# Designing a nanobody against archaeal Alba

The target is the DNA/RNA-binding protein Alba from a Candidatus Bathyarchaeota archaeon: MGSQLDTIKVGKKEVWAYVTACITSFNSGCKELTIRARGDAISKAVDVVNSLERSFLKKIDIKDIKISSDELEDGDKKIWKSAIEIRIAIS

The starting nanobody, numbered sequentially along its chain rather than by an antibody scheme, is: EVQLQASGGGLVQAGGSLRLSCAASRSLSGFPRFGWYRQAPGKQRELVASIFPGGITEYPDSVKGRFAISRDNAENTVYLQMNSLKPEDTAVYYCNTYHYPNGDFWGQGTQVTVSS

Predicted structure:
């Protein structure tokens, strides 16, 4: 089980910023990372994993993919956002 | 779409150096990551250098300390400096950029031959 340092939350930055963050974490000794995203960022999270797999010198192993719905507040209303967690490791 | 052209290969003695160039048909600014790959006869293509945003570079152990990738946005060119060359470095070298979702863009290869 990892700490929050093992989790990369994909937001508004471009794909390669997150790829670089993954590489930096792996090069610092991390063996496993969780890539998390909500809503529109879900496609970008998949792009990050695919880009990393194609460009990093070590083989990327996708260990687990979980999908969920997060309940959030939008003003005085509750809304739901789709979420993904992709757990990856280097071999 | 970008067209890549690798050049600078040739015949060199073991211990020697070569600098490969990968000229792009347009600005590099749309392509944050570049890589150099090589393929020896009868072998699978292998990555030998990558350059990522912020100047982060990666090399496999077989070439680390001997090869250096760089990019020059003003010249629209990516370089591979190869030092302390060994016969096992003999291969066709290719440059590549990957731009999701548009796919891979590959240059024509350049032959490097290292004689013992």
């Amino acid at each position: 089980m990892g700490s929050q340092l093992d989790t990369i939350k994909v937001g508004k930055k471009e794909v390669w910023a997150y790829v670089t963050a993954c590489i930096t974490s792996f090069n610092s000794g991390c063996k496993e990372l969780t890539i998390r995203a909500r809503g529109d960022a879900i496609s970008k999270a998949v792009d990050v994993v695919n880009s990393l797999e194609r460009s990093f010198l070590k083989k990327i192993d996708i260990k687990d993919i979980k999908i969920s719905s997060d309940e959030l507040e939008d003003g005085d209303k509750k809304i739901w956002k789709s979420a993904i967690e992709i757990r990856i490791a280097i071999s | 779409e970008v067209q890549l052209q690798a050049s600078g290969g040739g015949l060199v003695q073991a211990g020697g150096s070569l600098r490969l160039s990968c000229a792009a048909s347009r600005s590099l600014s749309g392509f944050p990551r570049f890589g150099w790959y090589r393929q020896a006869p009868g072998k699978q293509r292998e990555l030998v250098a990558s350059i990522f945003p912020g100047g982060i570079t990666e090399y496999p152990d077989s070439v680390k300390g001997r090869f250096a990738i760089s990019r020059d946005n003003a010249e629209n060119t990516v370089y591979l400096q190869m030092n302390s060359l060994k016969p096992e470095d003999t291969a066709v070298y290719y440059c590549n950029t990957y731009h999701y979702p548009n796919g891979d863009f590959w240059g024509q290869g350049t032959q490097v031959t290292v004689s013992s």

Every structure and binding outcome here is a computed prediction, not a measurement.

1. True or false: changing the binder's glutamate 58 to tyrosine and tyrosine 98 to leucine would cost it some binding? False; predicted binding rises greatly. In CDR2, Glu58 touches the target's Ile23 and Leu57 and hydrogen-bonds to Asn27, whereas Tyr58 lies against the target's Phe56, a natural partner for an aromatic ring. In CDR3, Leu98 keeps the old contacts with target Trp16, Ser51 and Arg54. The binder's Arg33 and Tyr37 also gain hydrogen bonds to target Ser55. Neither substitution can claim the credit alone, and both carry forward in the incumbent, the best design so far.

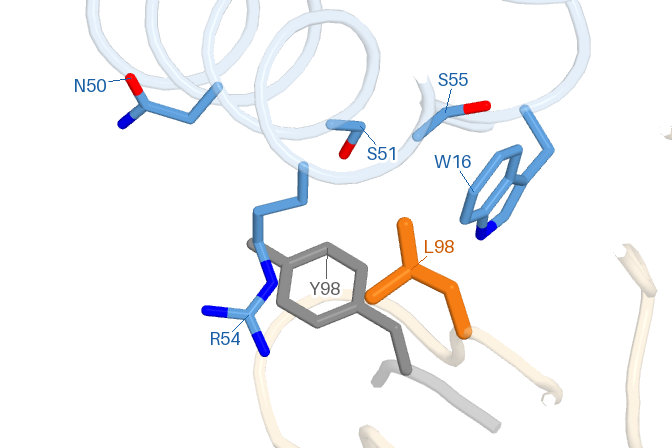
Tyrosine 98 to leucine near target Trp16, Ser51 and Arg54, with the old side chain gray, the new one orange and target residues blue. The close-ups each come from a single predicted structure, whose polar contacts are dashed; the description keeps to bonds found in a majority of the models.

2. Is the effect of arginine 33 to tryptophan positive, negative or null? Strongly negative, by prediction. In CDR1, Arg33 rests against the target's Trp16 and hydrogen-bonds to its Ser55. With tryptophan, no reliable bound structure emerges, perhaps because the broad, rigid ring cannot fit where a flexible chain does.

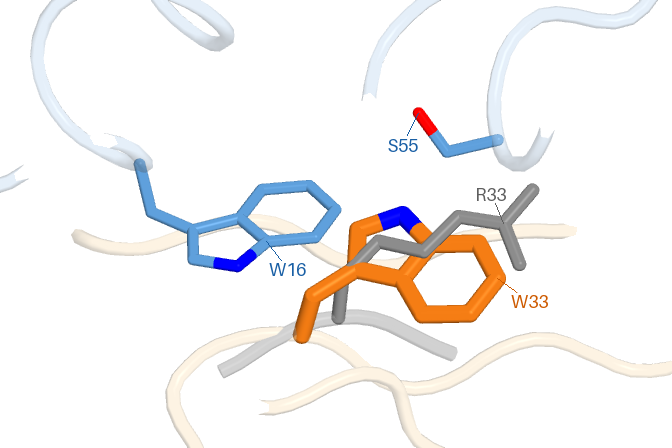
Arginine 33 to tryptophan, beside target Trp16 and Ser55.

3. In what direction, if any, would phenylalanine 52 to tyrosine move binding? Upward, in the model. This CDR2 ring already covers Trp16, Val19 and Ile23 on a target helix. Tyrosine keeps those contacts, adds target Thr20 and hydrogen-bonds to target Ser55. The hydroxyl seems to supply a polar anchor without sacrificing hydrophobic contact. This candidate becomes the incumbent.

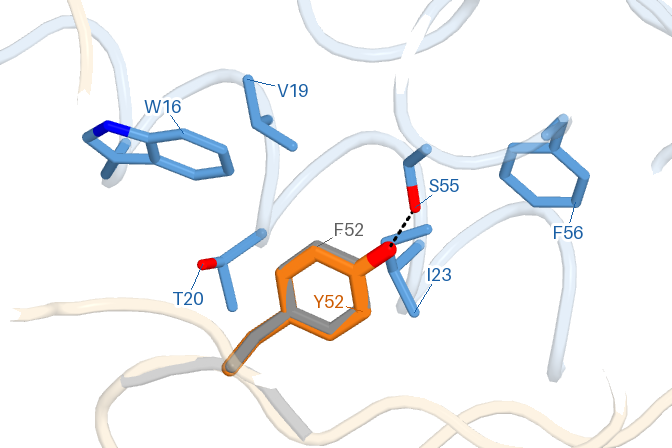
Phenylalanine 52 to tyrosine, among target Trp16, Val19, Thr20, Ile23 and Ser55.

4. How does a candidate with arginine 33 to glutamine and asparagine 102 to aspartate compare with the incumbent? Its predicted affinity is a close match. Gln33 still touches the target's Trp16 and Ser55, though without the hydrogen bond, while Asp102 in CDR3 only grazes the target's Arg54. Arginine's charge and hydrogen bond both look dispensable here. The incumbent stays.

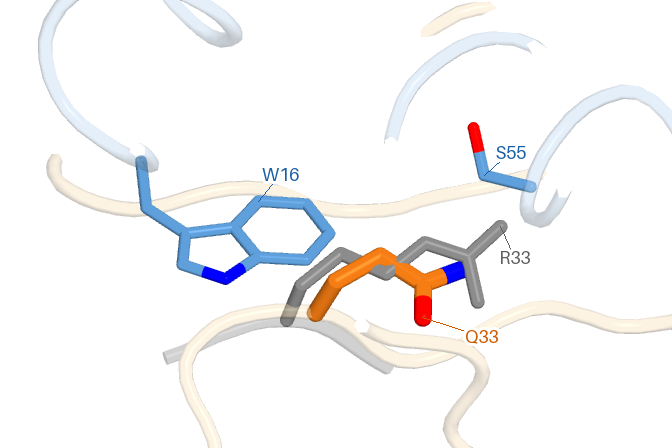
Arginine 33 to glutamine, next to target Trp16 and Ser55.

5. Suppose proline 32 becomes isoleucine and tyrosine 100 becomes phenylalanine. Would the nanobody be a poorer binder? Yes, it is predicted to be much poorer, with no dependable placement on the target. Pro32 normally meets target Trp16, and Tyr100 hydrogen-bonds to target Asp47. Losing proline's rigidity could reshape CDR1, and phenylalanine cannot make that bond, but this pair alone cannot tell us which matters.

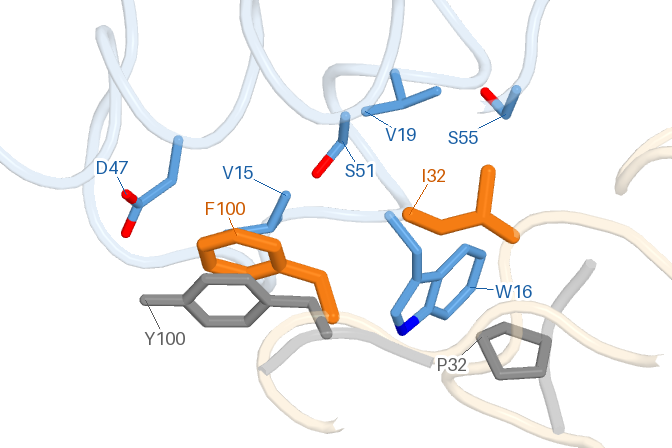
Tyrosine 100 to phenylalanine and proline 32 to isoleucine, with target Val15, Trp16 and Asp47.

6. Does changing both tyrosine 52 and tyrosine 58 to phenylalanine push affinity up or down? Far down, in a prediction that yields no convincing complex. In the incumbent, Tyr52 hydrogen-bonds to target Ser55, and Tyr58 sits against target Phe56 and Ile90. Both rings survive, but both hydroxyls go. Since the earlier incumbent docks with Phe52, suspicion falls on position 58.

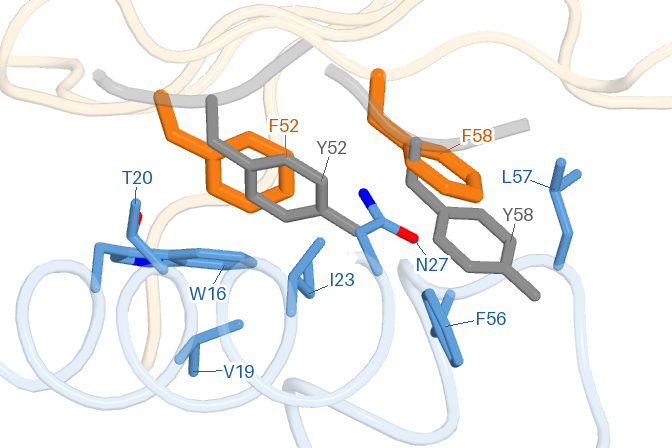
Tyrosines 52 and 58 to phenylalanine, near target Trp16, Ile23 and Phe56.

7. True or false: asparagine 102 to aspartate, on its own, would weaken binding? False; predicted binding is retained. Neither side chain makes lasting contact with the target, so the added negative charge apparently finds no steady partner. The substitution is not kept.

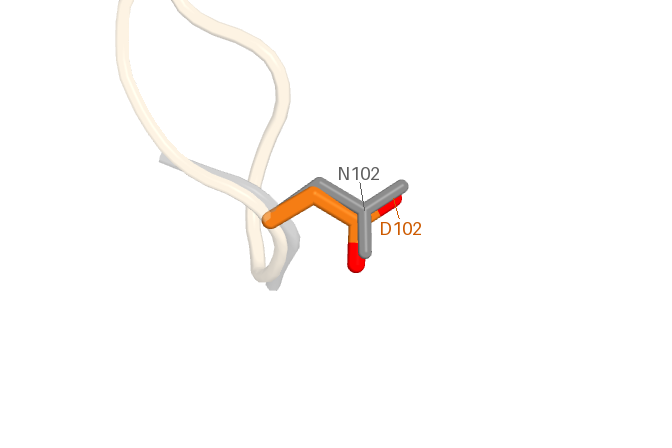
Asparagine 102 to aspartate, with no target residue near enough to draw.

8. Does tyrosine 58 to histidine have a positive, negative or null effect? The computed effect is sharply negative, and the nanobody no longer settles into a trustworthy position. Histidine is smaller and more polar than tyrosine, so it may be a poor substitute against the target's hydrophobic Phe56 and Ile90.

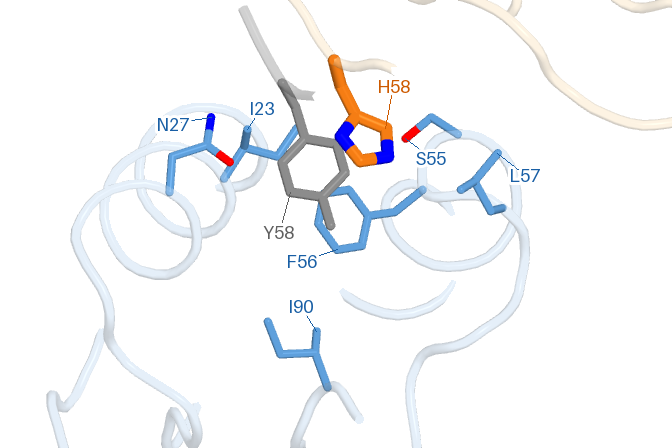
Tyrosine 58 to histidine, near target Phe56, Leu57 and Ile90.

9. Which way, if any, would tyrosine 52 to asparagine plus isoleucine 56 to threonine move binding? Steeply downward, according to the model, which finds no credible docking. The binder's Tyr52 and Ile56 both cover target Thr20 and Ile23, and Tyr52 extends to Trp16 and Val19. Smaller, polar replacements probably leave this largely hydrophobic helix face poorly covered, though their effects cannot be separated.

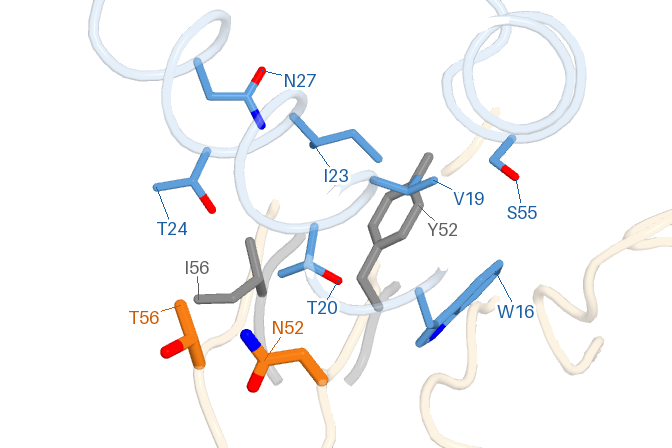
Tyrosine 52 to asparagine and isoleucine 56 to threonine, facing target Trp16, Val19, Thr20 and Ile23.

10. How does arginine 33 to histidine measure up against the incumbent? The two are about level in expected affinity. His33 preserves both the contact with target Trp16 and the hydrogen bond to target Ser55. A ring is evidently acceptable here, which suggests that tryptophan's trouble is its bulk. Arg33 stays.

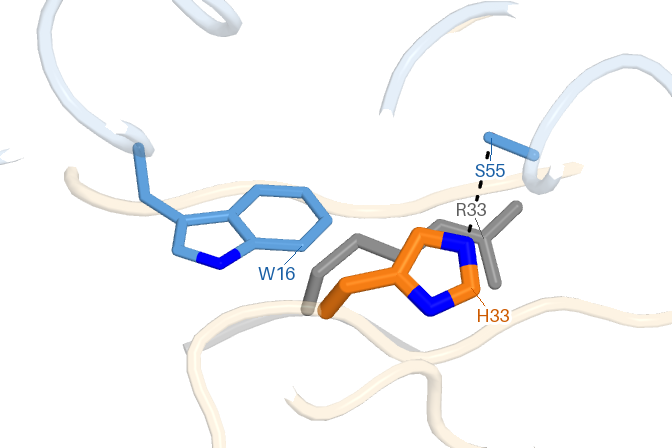
Arginine 33 to histidine, alongside target Trp16 and Ser55.

11. Suppose arginine 33 becomes serine and leucine 98 returns to tyrosine. Would binding be poorer? Yes, far poorer in the prediction. Ser33 still touches the target's Trp16 but loses its Ser55, while Tyr98 meets target Trp16, Ser51 and Arg54. The binder's unchanged Tyr52 also loses its contact with target Thr20 and its hydrogen bond to Ser55. The pair seems to unsettle the surrounding interface, with neither substitution clearly to blame.

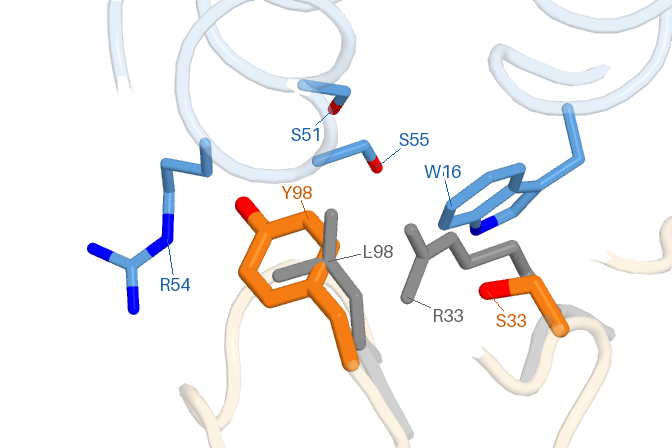
Leucine 98 to tyrosine and arginine 33 to serine, around target Trp16, Ser51, Arg54 and Ser55.

12. Would tyrosine 52 to tryptophan with tyrosine 58 to phenylalanine send affinity up or down? Predicted affinity goes a long way down, and the bound arrangement becomes uncertain. Tryptophan may crowd the space Tyr52 fills between target Trp16, Ile23 and Ser55. But Phe58 also appears in candidate 6, so this says little about tryptophan itself.

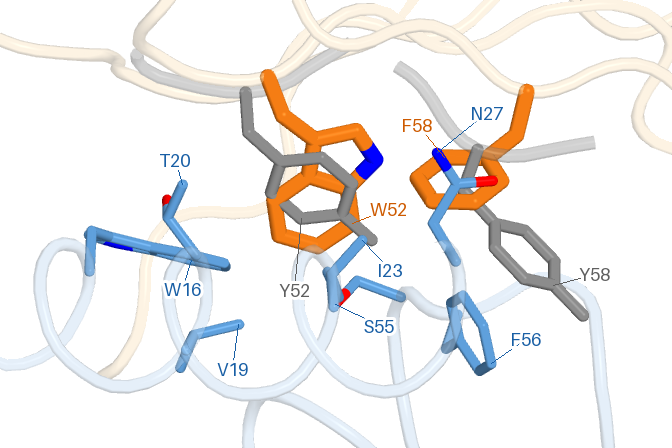
Tyrosine 52 to tryptophan and tyrosine 58 to phenylalanine, with target Trp16, Ile23, Ser55 and Phe56.

13. True or false: proline 53 to phenylalanine together with tyrosine 58 to glutamine would cost binding? True; much of the predicted binding is lost. In CDR2, Phe53 presses against target Trp16 and Ala17, where proline only skims the surface. Gln58 keeps target Phe56, trades Ile90 for Ile23 and hydrogen-bonds to Asn27, much as the original glutamate does. Meanwhile, the binder's framework Tyr37 loses its hold on target Ser55 and Leu57. The new contacts apparently fail to make up for those displaced.

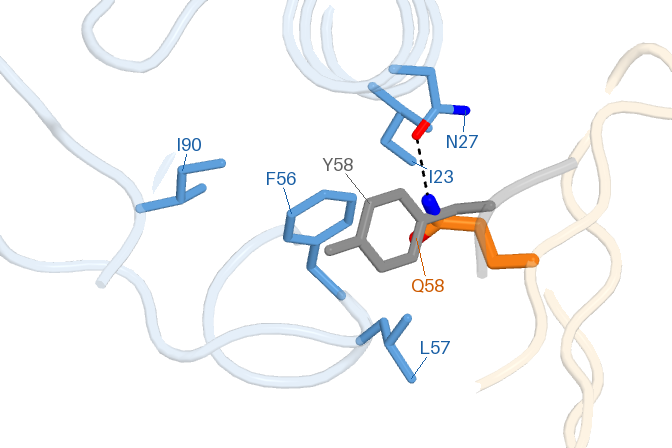
Tyrosine 58 to glutamine, near target Ile23, Asn27, Phe56 and Ile90.

14. Is the effect of tyrosine 58 to phenylalanine alone positive, negative or null? Heavily negative in the model, which cannot place the binder with any certainty. This substitution is therefore enough to account for candidates 6 and 12. Only a hydroxyl is removed, yet Tyr58 shows no hydrogen bond to the target, just contact with its Phe56 and Ile90. The contacts do not explain this sensitivity.

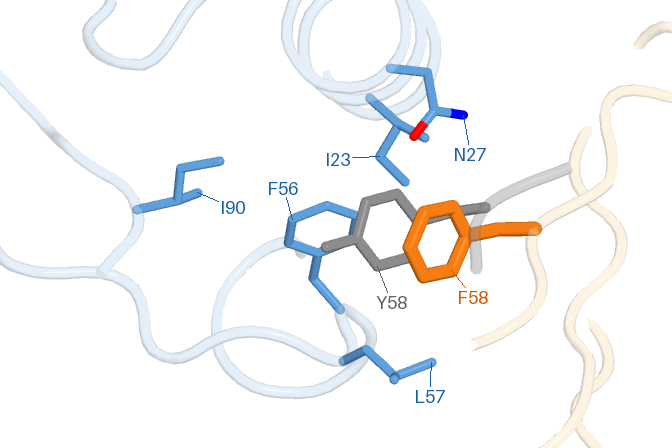
Tyrosine 58 to phenylalanine, beside target Phe56 and Ile90.

15. In what direction, if any, does tyrosine 100 to arginine shift binding? Computed binding stays put. A salt bridge to the target's Asp47 replaces tyrosine's hydrogen bond and contact there, while the binder's Leu98 slips away from target Trp16. The opposite charges pair up but bring no net gain, so Tyr100 remains.

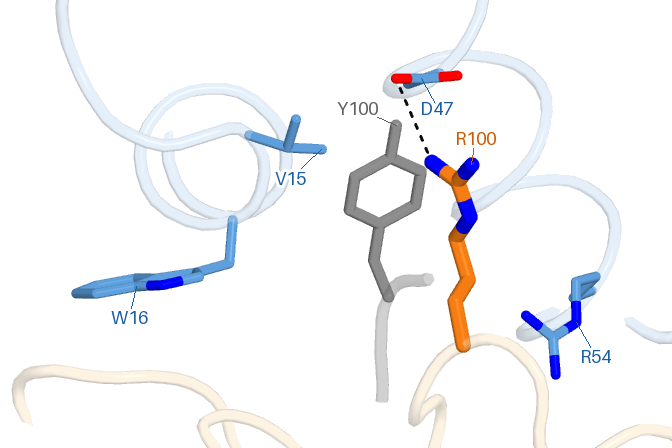
Tyrosine 100 to arginine, with target Val15, Trp16, Asp47 and Arg54.

16. How does a candidate with tyrosine 52 to phenylalanine and leucine 98 to tyrosine compare with the incumbent? It falls short in predicted affinity. Phe52 gives up target Thr20 and the hydrogen bond to Ser55, while Tyr98 adds contact with target Ser51. Undoing candidate 3 could explain the decline, so the separate value of Leu98 remains unclear.

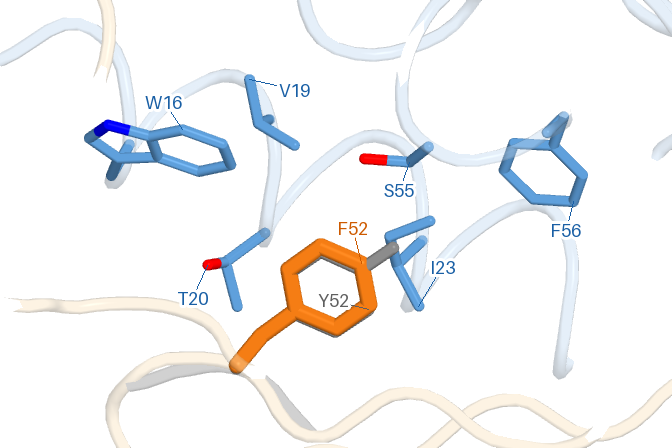
Tyrosine 52 to phenylalanine, among target Trp16, Val19, Thr20, Ile23 and Ser55.

17. Suppose tyrosine 100 to phenylalanine is the only substitution. Would the binder be poorer? No, it is expected to be about as good. Phe100 loses the hydrogen bond but lies against target Asp47 and Val15. That bond thus looks optional, and the collapse of candidate 5 points to Ile32, alone or in combination. The incumbent stands.

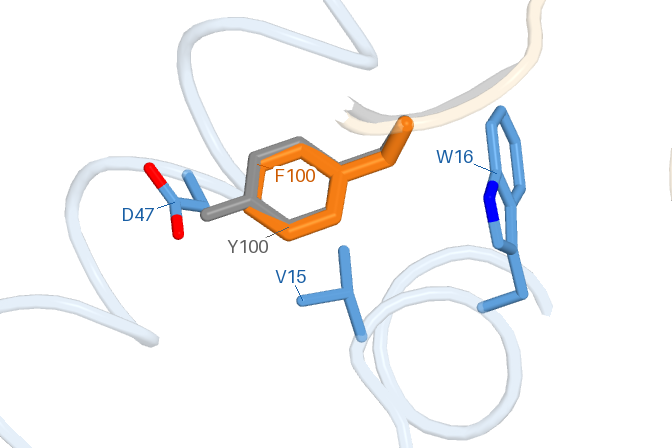
Tyrosine 100 to phenylalanine, near target Val15, Trp16 and Asp47.

18. Do serine 50 to valine and tyrosine 52 to asparagine push affinity up or down? Down by a wide margin, in a prediction with no stable docking. In CDR2, Ser50 only brushes target Ser55, while Tyr52 spans the target from Trp16 to Ile23. As in candidate 9, losing the ring is a plausible cause, although Asn52 is never tested alone and valine could add crowding.

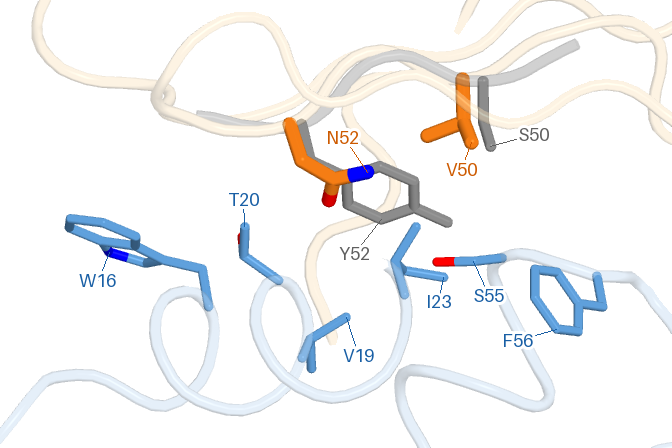
Tyrosine 52 to asparagine and serine 50 to valine, facing target Trp16, Ile23 and Ser55.

The best design overall is candidate 3, which combines glutamate 58 to tyrosine, tyrosine 98 to leucine and phenylalanine 52 to tyrosine. It is predicted to bind far better than the start, with a confidently modelled interface: EVQLQASGGGLVQAGGSLRLSCAASRSLSGFPRFGWYRQAPGKQRELVASIYPGGITYYPDSVKGRFAISRDNAENTVYLQMNSLKPEDTAVYYCNTLHYPNGDFWGQGTQVTVSS

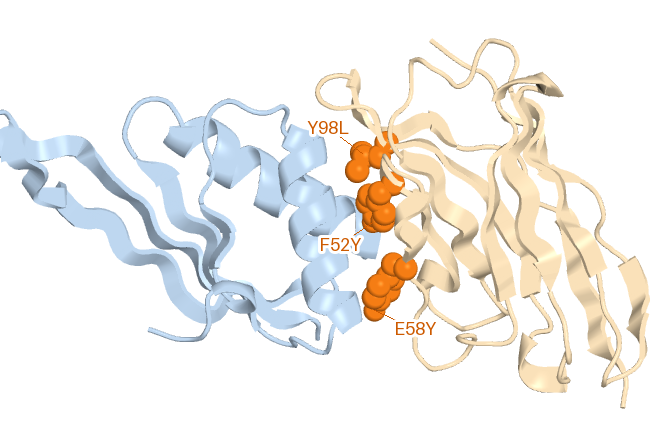
The final complex, with the target pale blue, the binder pale orange and side chains that differ from the start as orange spheres.

For this target, the predictions favor tyrosine at two CDR2 positions. The binder's Tyr52 covers the helix face of target Trp16, Val19, Thr20 and Ile23 while hydrogen-bonding to Ser55. Its Tyr58 meets target Phe56 and Ile90, and even phenylalanine fails to replace it. Around them, the favored design keeps Pro32 and Leu98 against target Trp16, Ile56 against target Ile23, and framework Tyr37 bonded to the backbone of target Ser55.

Binder position 33 accepts arginine, histidine or glutamine, all polar side chains with some reach. Position 100 takes tyrosine, phenylalanine or arginine beside target Asp47, and aspartate at 102 adds nothing. The predictions argue against tryptophan at 33 and against replacing Tyr58. Less firmly, because these come only in pairs, they discourage serine at 33, small polar residues at 52 and 56, and replacing the prolines at 32 and 53.